# Fitting a Minibinder to Lactococcus Spx

A phenylalanine at the start of a helix is the landmark of this site on the regulatory protein Spx from Lactococcus. Nearby lie leucines, a second phenylalanine and a glycine-rich loop carrying a glutamate.

Target sequence: MSIHETERTVGEALIKVYYRKPCTASQKANSWFQNYGIEAKYVRIEKISETDLLEILSLSEGGFSEITKKSRTSSKKTLKALMGLNALTFKEALSFVTEHPECLITPIIIGKNKMLVGYNEVEMRKFIPRYLRD

Starting minibinder, 71 residues: SEERRRELKKVLEALLSDPEFRERLRKYKNSKSAADYKALRRYAAIFLLENGVRYPLQDDVARYLKVVLRQ

A model of the two together, with the target as the first chain:
């Protein structure tokens, strides 16, 4: 039995990528993982749950604003959603964002105790597993 | 804003006085592990959720913890 099979059966931390279509940054992240032969689970951003958001925020050093779009560059629909957030409690914001995923930046990339929001080729290197580093 | 700063001070005083948070802080400072870092942040997020903290303050708390925990 190979080491890779043992690691998968033990429930080794899987990379998860929250994405949307169309999204150039999401496509670049997918291509990057493919080029490195790194397996990832791809989840449509529209399927994000409150549990998923809490996990993401447990890794986020910048908080909710790290994962939400900036109002200056957003569509009217996204702007309306973003304007609604400041009056909400944190509990209400979790629920609101699952109903308005257009607020969220994609990709959101989650690994073992680490996260990256958006595509950045240099930052992607933190997801290279030890057996592929050379 | 001035109002946001006052709210943040009250929230941080409550969080830093919470016995469970203090225990998780001690654990992280001793281990410096990524897992303990995540657990501490998860507890802080749950604390904010359960105490009805306003959305923008979650950002402020997350950033405060980044600074404090670098030491």
């Amino acid at each position: 039995m190979s080491i890779h099979e043992t690691e998968r059966t033990v429930g080794e931390a899987l990379i998860k990528v929250y994405y949307r279509k169309p999204c150039t940054a999401s496509q670049k992240a997918n291509s990057w993982f493919q080029n490195y032969g790194i397996e990832a689970k791809y989840v449509r951003i529209e399927k994000i749950s409150e549990t998923d958001l809490l996990e993401i925020l447990s890794l986020s050093e910048g908080g909710f604003s790290e994962i939400t779009k900036k109002s200056r560059t957003s569509s009217k629909k996204t702007l309306k959603a973003l304007m609604g957030l400041n009056a909400l409690t944190f509990k209400e914001a979790l629920s609101f964002v699952t109903e308005h995923p257009e607020c969220l930046i994609t990709p959101i990339i989650i690994g073992k105790n680490k996260m990256l929001v958006g595509y950045n080729e240099v930052e992607m290197r933190k997801f290279i597993p030890r057996y592929l580093r050379d | 804003s001035e109002e946001r700063r006052r709210e943040l001070k009250k929230v941080l005083e409550a969080l830093l006085s919470d016995p469970e948070f203090r225990e998780r802080l001690r654990k992280y400072k001793n281990s410096k592990s990524a897992a303990d870092y995540k657990a501490l942040r998860r507890y802080a997020a749950i604390f904010l959720l359960e105490n009805g903290v306003r959305y923008p303050l979650q950002d402020d708390v997350a950033r405060y913890l980044k600074v404090v925990l670098r030491q």

Structures and outcomes here are computed, not measured: each effect reflects how a modelled interface is rated.

The binder approaches with its third and fourth helices and the loop between them. Binder A45, L48, L49 and Q58 gather around the landmark, target F90, while binder Y37 and K66 face target E61. Every change is made in the binder, and each mutant is compared with the parent sequence, the best design up to that point.

## Helix 4 and the connecting loop

With Y37R+P56T+Q58W, is the binder predicted to become less sticky toward the target?

Result: No, it is predicted to become stickier, and this mutant becomes the parent sequence. In helix 4, Q58 hydrogen-bonds to the backbone of target F64 and touches F90. Tryptophan trades that bond for nonpolar contact across target L57, F64 and F90. In helix 3, R37 turns a hydrogen bond with target E61 into a salt bridge, while T56 has no steady partner. Covering the greasy patch plausibly helps, but the three changes share the credit.

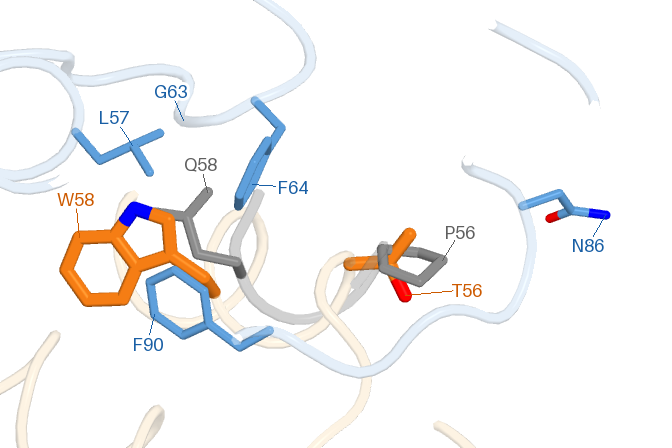
Q58W and P56T near target L57, F64, N86 and F90, with old side chains gray, new ones orange and target residues blue. Only one of the repeated predictions is pictured each time, with dashes for its possible hydrogen bonds; a bond that most other predictions lack is treated as absent in the text.

Which predicted label fits V53A+D59S: beneficial, detrimental or neutral?

Result: Strongly detrimental, with no reliable placement of the binder. In the parent sequence, loop residue V53 makes a backbone-to-backbone hydrogen bond with target F90. Binder D59 hydrogen-bonds to the backbone of target F64 and S65 and to the S65 side chain. A short, neutral serine may be unable to maintain that network, though V53A could also contribute.

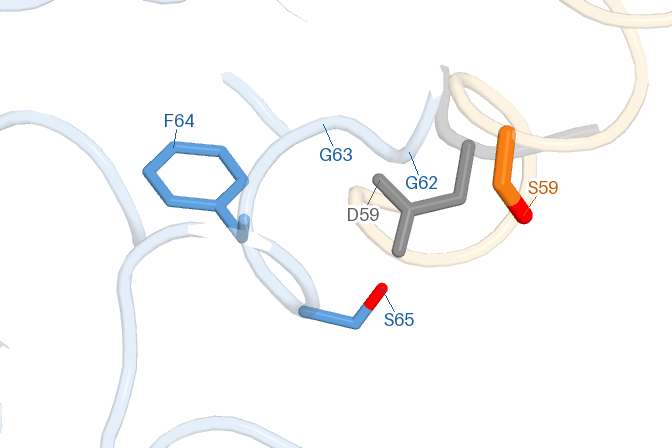
D59S beside target G62, G63, F64 and S65.

## Helix 3 and the target's nonpolar patch

Does R41Q+L49F+V53R tend to improve or spoil predicted binding?

Result: It tends to spoil it badly, leaving the binder's position uncertain. R41 normally reaches from helix 3 to hydrogen-bond with the backbone of target S58 and S60, and binder L49 rests against target F90, K91 and L94. Glutamine lacks arginine's reach and charge, phenylalanine adds bulk, and V53R puts a charge in the loop. Any of these could be responsible.

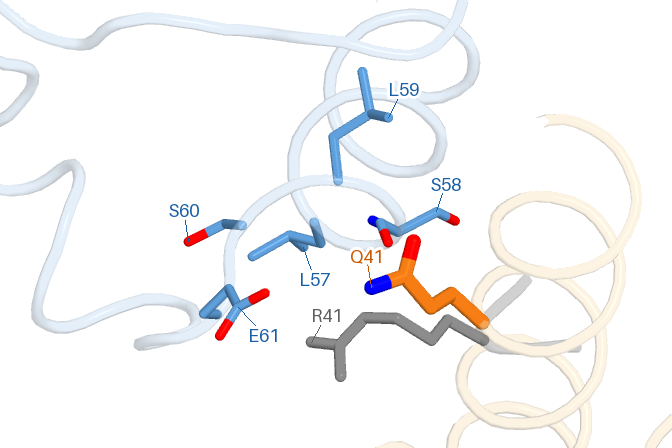
R41Q, overlaid on the parent's pose, with target L57 through E61.

What does A45F+R54P+W58Y do to computed affinity?

Result: Computed affinity decreases sharply. Binder A45 touches only target F90, whereas F45 also reaches L57 and S58. Binder Y58 keeps the tryptophan's partners and adds target G63, and position 54 stays marginal as proline. The contacts do not explain such a drop, although crowding at 45 or a hydroxyl in nonpolar surroundings at 58 is conceivable.

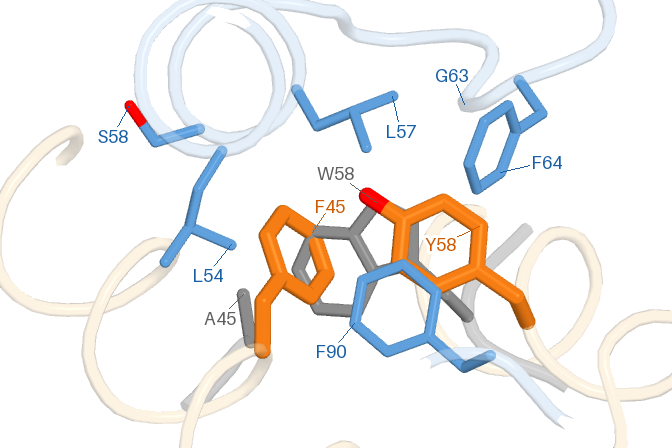
W58Y and A45F among target L54, L57, S58, F64 and F90.

## The polar edge

Is K66A expected to be affinity-enhancing or affinity-reducing?

Result: It is expected to be neither, so the parent sequence stays. K66, in helix 4, forms a salt bridge with target E61. Alanine keeps only the touch, but binder R70 picks up a bridge to the same glutamate, which may compensate.

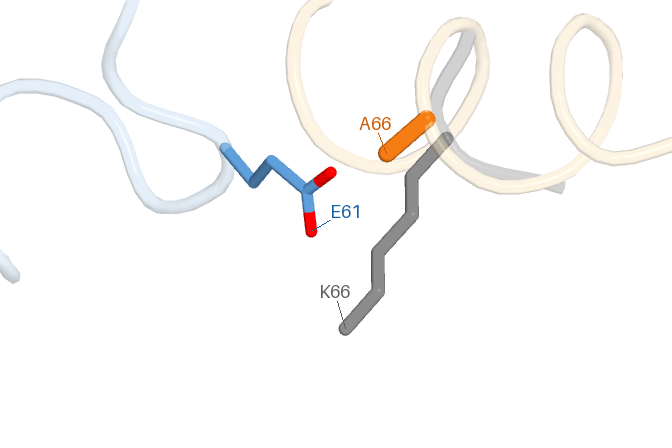
K66A next to target E61.

Does A35G make the modelled binder less sticky?

Result: No, it is predicted to be about equally sticky, and A35 is kept. This helix 3 position only grazes target N113 with either residue, so the lost methyl group probably does little at the interface.

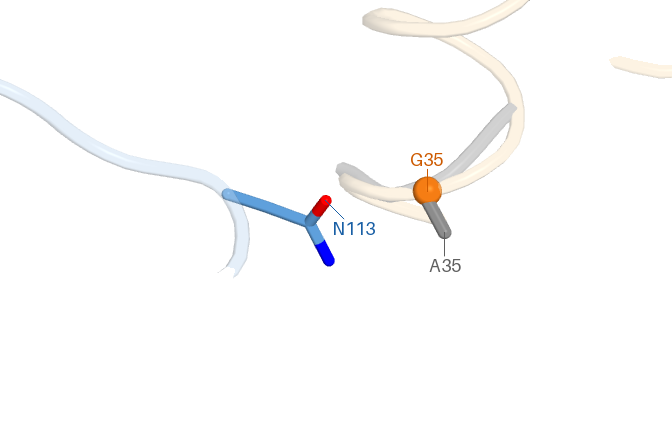
A35G near target N113.

## Around the two phenylalanines

Is G52N+W58R predicted to be beneficial, detrimental or neutral?

Result: Highly detrimental, and the model cannot settle on a binding position. Binder G52, in the loop, hardly meets target T89, while W58 covers target L57, F64 and F90. Arginine would bring a charge to that nonpolar surface, a likely cost. Replacing glycine may also alter the loop's shape.

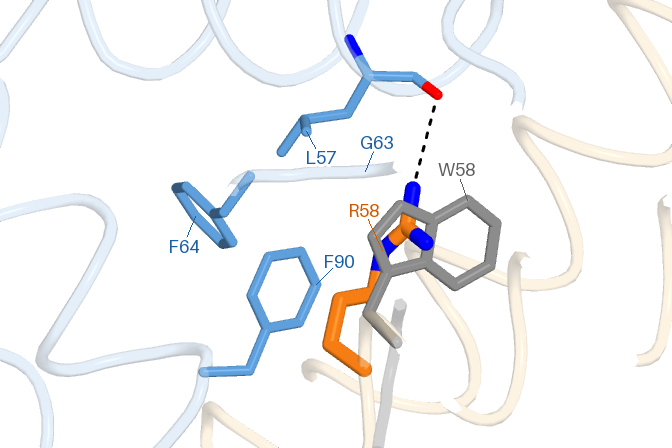
W58R with target L57, G63, F64 and F90.

Should we expect G52T+R54K+W58S to improve or spoil binding?

Result: It is expected to spoil it severely, again without a trustworthy placement. Binder R54 only brushes target L88, T89 and F90, and lysine preserves its charge. Serine at 58 is probably too small and polar to cover the tryptophan's patch. Both this mutant and the previous one also remove G52, however, so position 58 cannot take the blame alone.

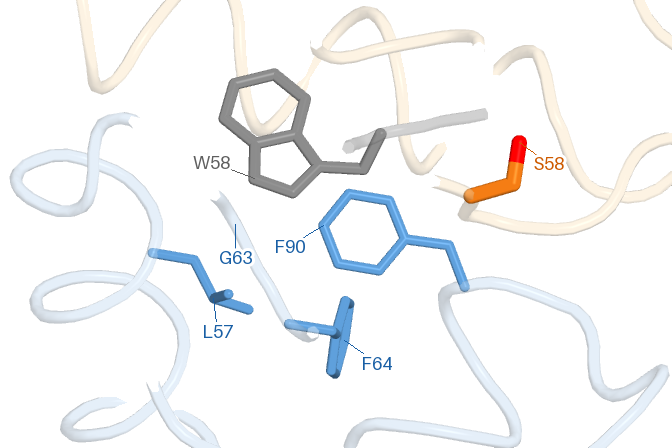
W58S, superimposed on the parent's pose, with target L57, G63, F64 and F90.

How does I46M affect predicted affinity?

Result: There is no discernible predicted effect, and I46 remains. The isoleucine in helix 3 leans on target L54, which methionine scarcely reaches. That contact appears dispensable.

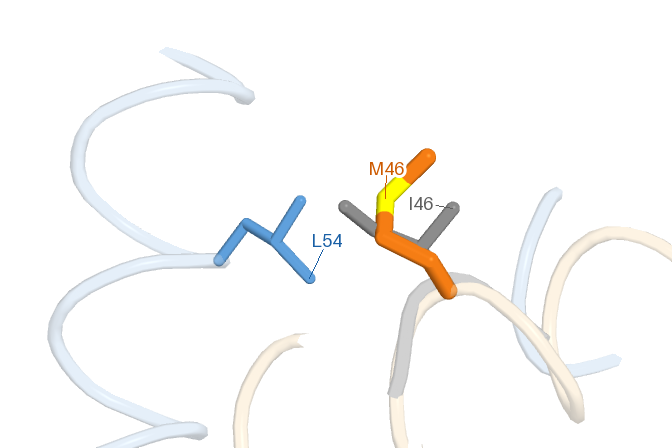
I46M beside target L54.

Is W58F expected to enhance or reduce affinity?

Result: It is expected to enhance it, and the mutant becomes the parent sequence. Phenylalanine keeps target L57, F64 and F90 and adds G63. Binder Y55 gains contact with target N86, while binder R37 loses its bridge to target E61. This lone change isolates position 58, where a compact, wholly nonpolar ring seems to fit better than tryptophan's larger one.

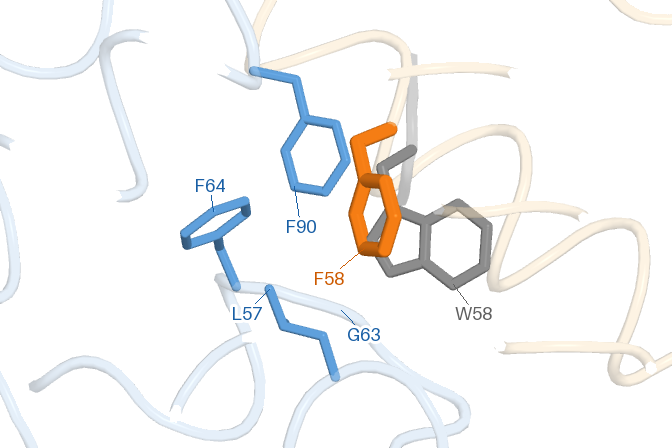
W58F against target L57, G63, F64 and F90.

## Polar contacts along both helices

With R42N+Y55H+R70Y, does the binder become less sticky in the prediction?

Result: Yes, it is predicted to be far less sticky. Binder R42 now only skims the target, and N42 adds a hydrogen bond to target S58. Binder Y55 lies against target F64, L85, N86 and A93. Histidine retains most of these and the backbone bond to target L88, and adds a bond to the L85 backbone.

Meanwhile, R70Y removes a salt bridge to target E61, binder F58 and D59 lose their close fit against target F64, and D59 loses its bond to the S65 backbone. The new hydrogen bonds may not make up for this loosening of helix 4, whichever change causes it.

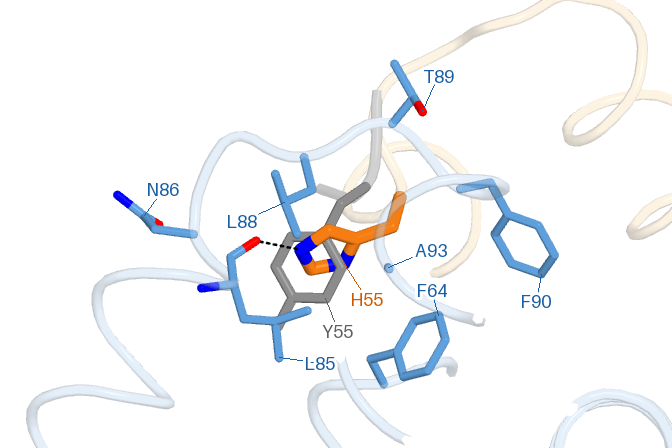
Y55H amid target F64, L85, N86, L88, F90 and A93.

Which label does the prediction give R42K+V53T: beneficial, detrimental or neutral?

Result: Detrimental. Binder K42 gains a salt bridge with target E55 and contact with S58, and binder T53 preserves the backbone bond to target F90. These contacts leave the decline unexplained. Threonine's hydroxyl might unsettle the loop, but V53T is not tried alone.

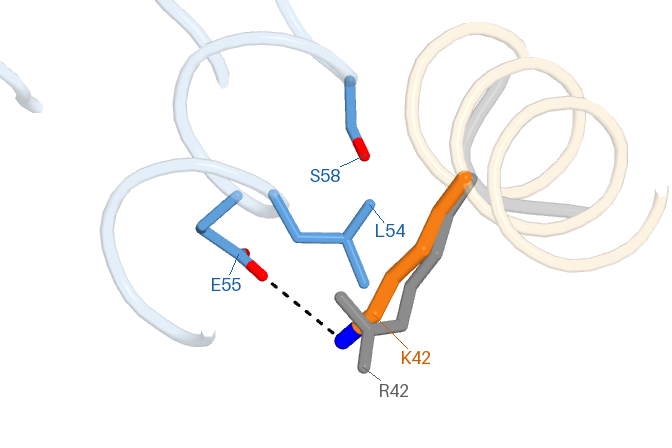
R42K facing target L54, E55 and S58.

## The flanks of F90

Does L49M+R54P tend to improve or spoil modelled binding?

Result: It tends to improve it, and both changes enter the parent sequence. Binder M49 keeps target F90 and K91 and exchanges L94 for L54, while binder T56 gains contact with target N86. P54 is as peripheral as the arginine it replaces. Flexible methionine may fit better, or proline may stiffen the loop. This outcome also suggests that R54P is not the sole culprit in A45F+R54P+W58Y.

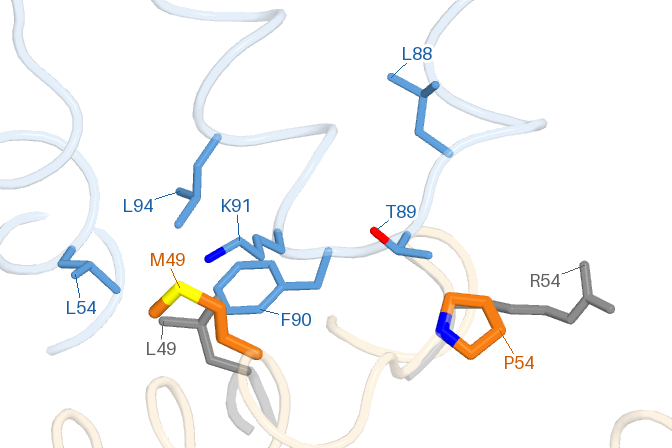
L49M and R54P around target L54, T89, F90, K91 and L94.

What happens to computed affinity with M49E+R63F?

Result: Computed affinity decreases. Binder E49 still touches target F90 and K91, but loses L54 and brings its negative charge close to target E50. Position 63, in helix 4, makes only glancing contact with target E61 as either residue. Repulsion and lost nonpolar contact at 49 are the likelier causes, though the changes are not separated.

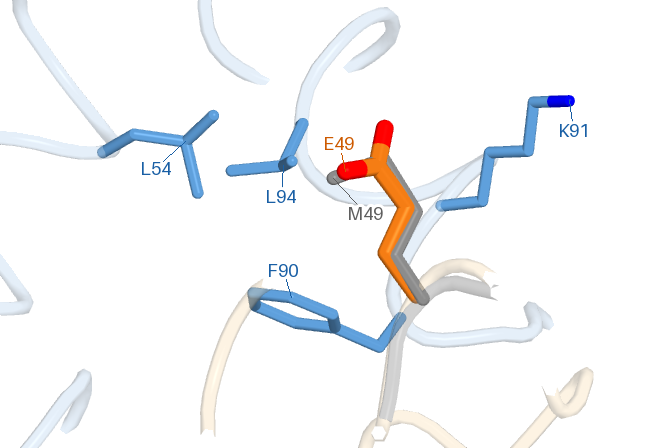
M49E near target L54, F90, K91 and L94.

## The face of helix 4

Is T56I expected to raise or lower affinity?

Result: It is expected to do neither, and T56 stays. Both branched side chains rest against target N86, so the threonine hydroxyl appears unimportant here.

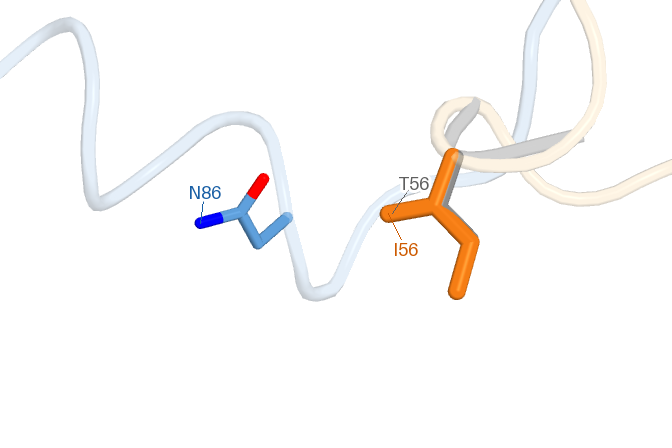
T56I beside target N86.

Is the binder predicted to lose stickiness with D59E+K66E?

Result: Yes, it is predicted to be less sticky, so neither change is kept. Binder E59 preserves the aspartate's hydrogen bonds to target F64 and S65, although binder F58 slips off target G63. Binder E66 replaces a salt bridge with a like charge next to target E61. Since K66A is tolerated, repulsion is a better guess than the missing bridge, but the longer side chain at 59 may matter too.

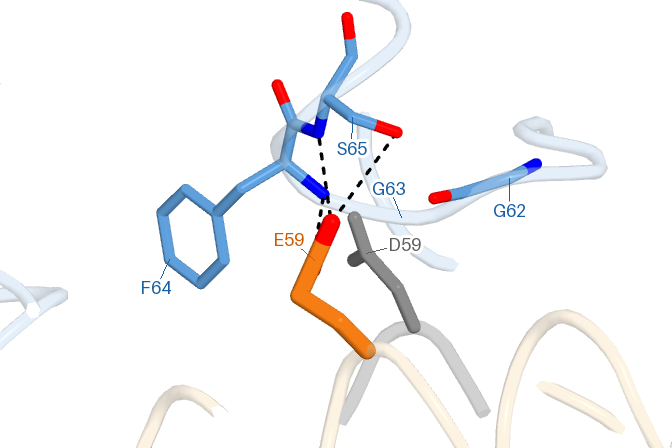
D59E alongside target G62, G63, F64 and S65.

## What this target wants

The best design overall is the L49M+R54P mutant, which carries Y37R+L49M+R54P+P56T+Q58F relative to the start. Its interface is modelled with confidence, and its predicted binding is far better than the starting design's.

Final sequence: SEERRRELKKVLEALLSDPEFRERLRKYKNSKSAADRKALRRYAAIFLMENGVPYTLFDDVARYLKVVLRQ

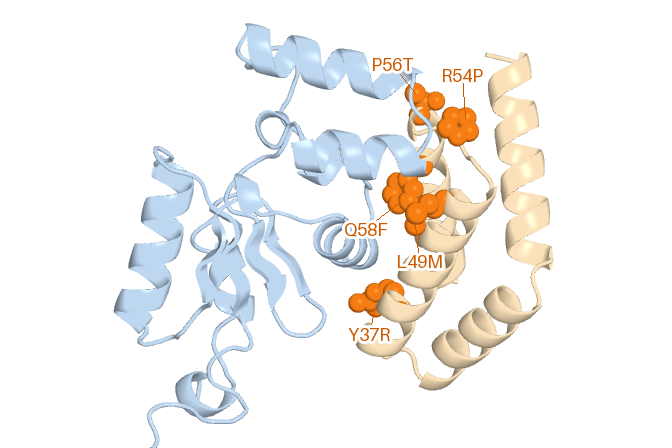
The whole final complex, with the target pale blue, the binder pale orange and side chains that differ from the start as orange spheres.

The predictions favor a nonpolar center around target F90 and F64. The clearest preference is at binder position 58, for phenylalanine over tryptophan. The best design surrounds it with small A45, flexible M49 and aromatic Y55, and has proline at 54.

They also favor keeping the hydrogen bonds that frame this center: binder V53 and Y55 pair backbone-to-backbone with target F90 and L88, binder D59 holds target F64 and S65, and binder R41 reaches the target S60 backbone. At the rim, binder K38 and K66 complement target E55 and E61. Binder positions 35, 46, 56 and 66 each tolerate the single change tried.

The predictions argue against acids at binder 49 or 66, polar residues at 58, bulk at 45, and replacing R41, G52, V53, Y55 or D59. These warnings all come from combined changes, so each is provisional. An extra hydrogen bond or salt bridge does not by itself guarantee better predicted binding.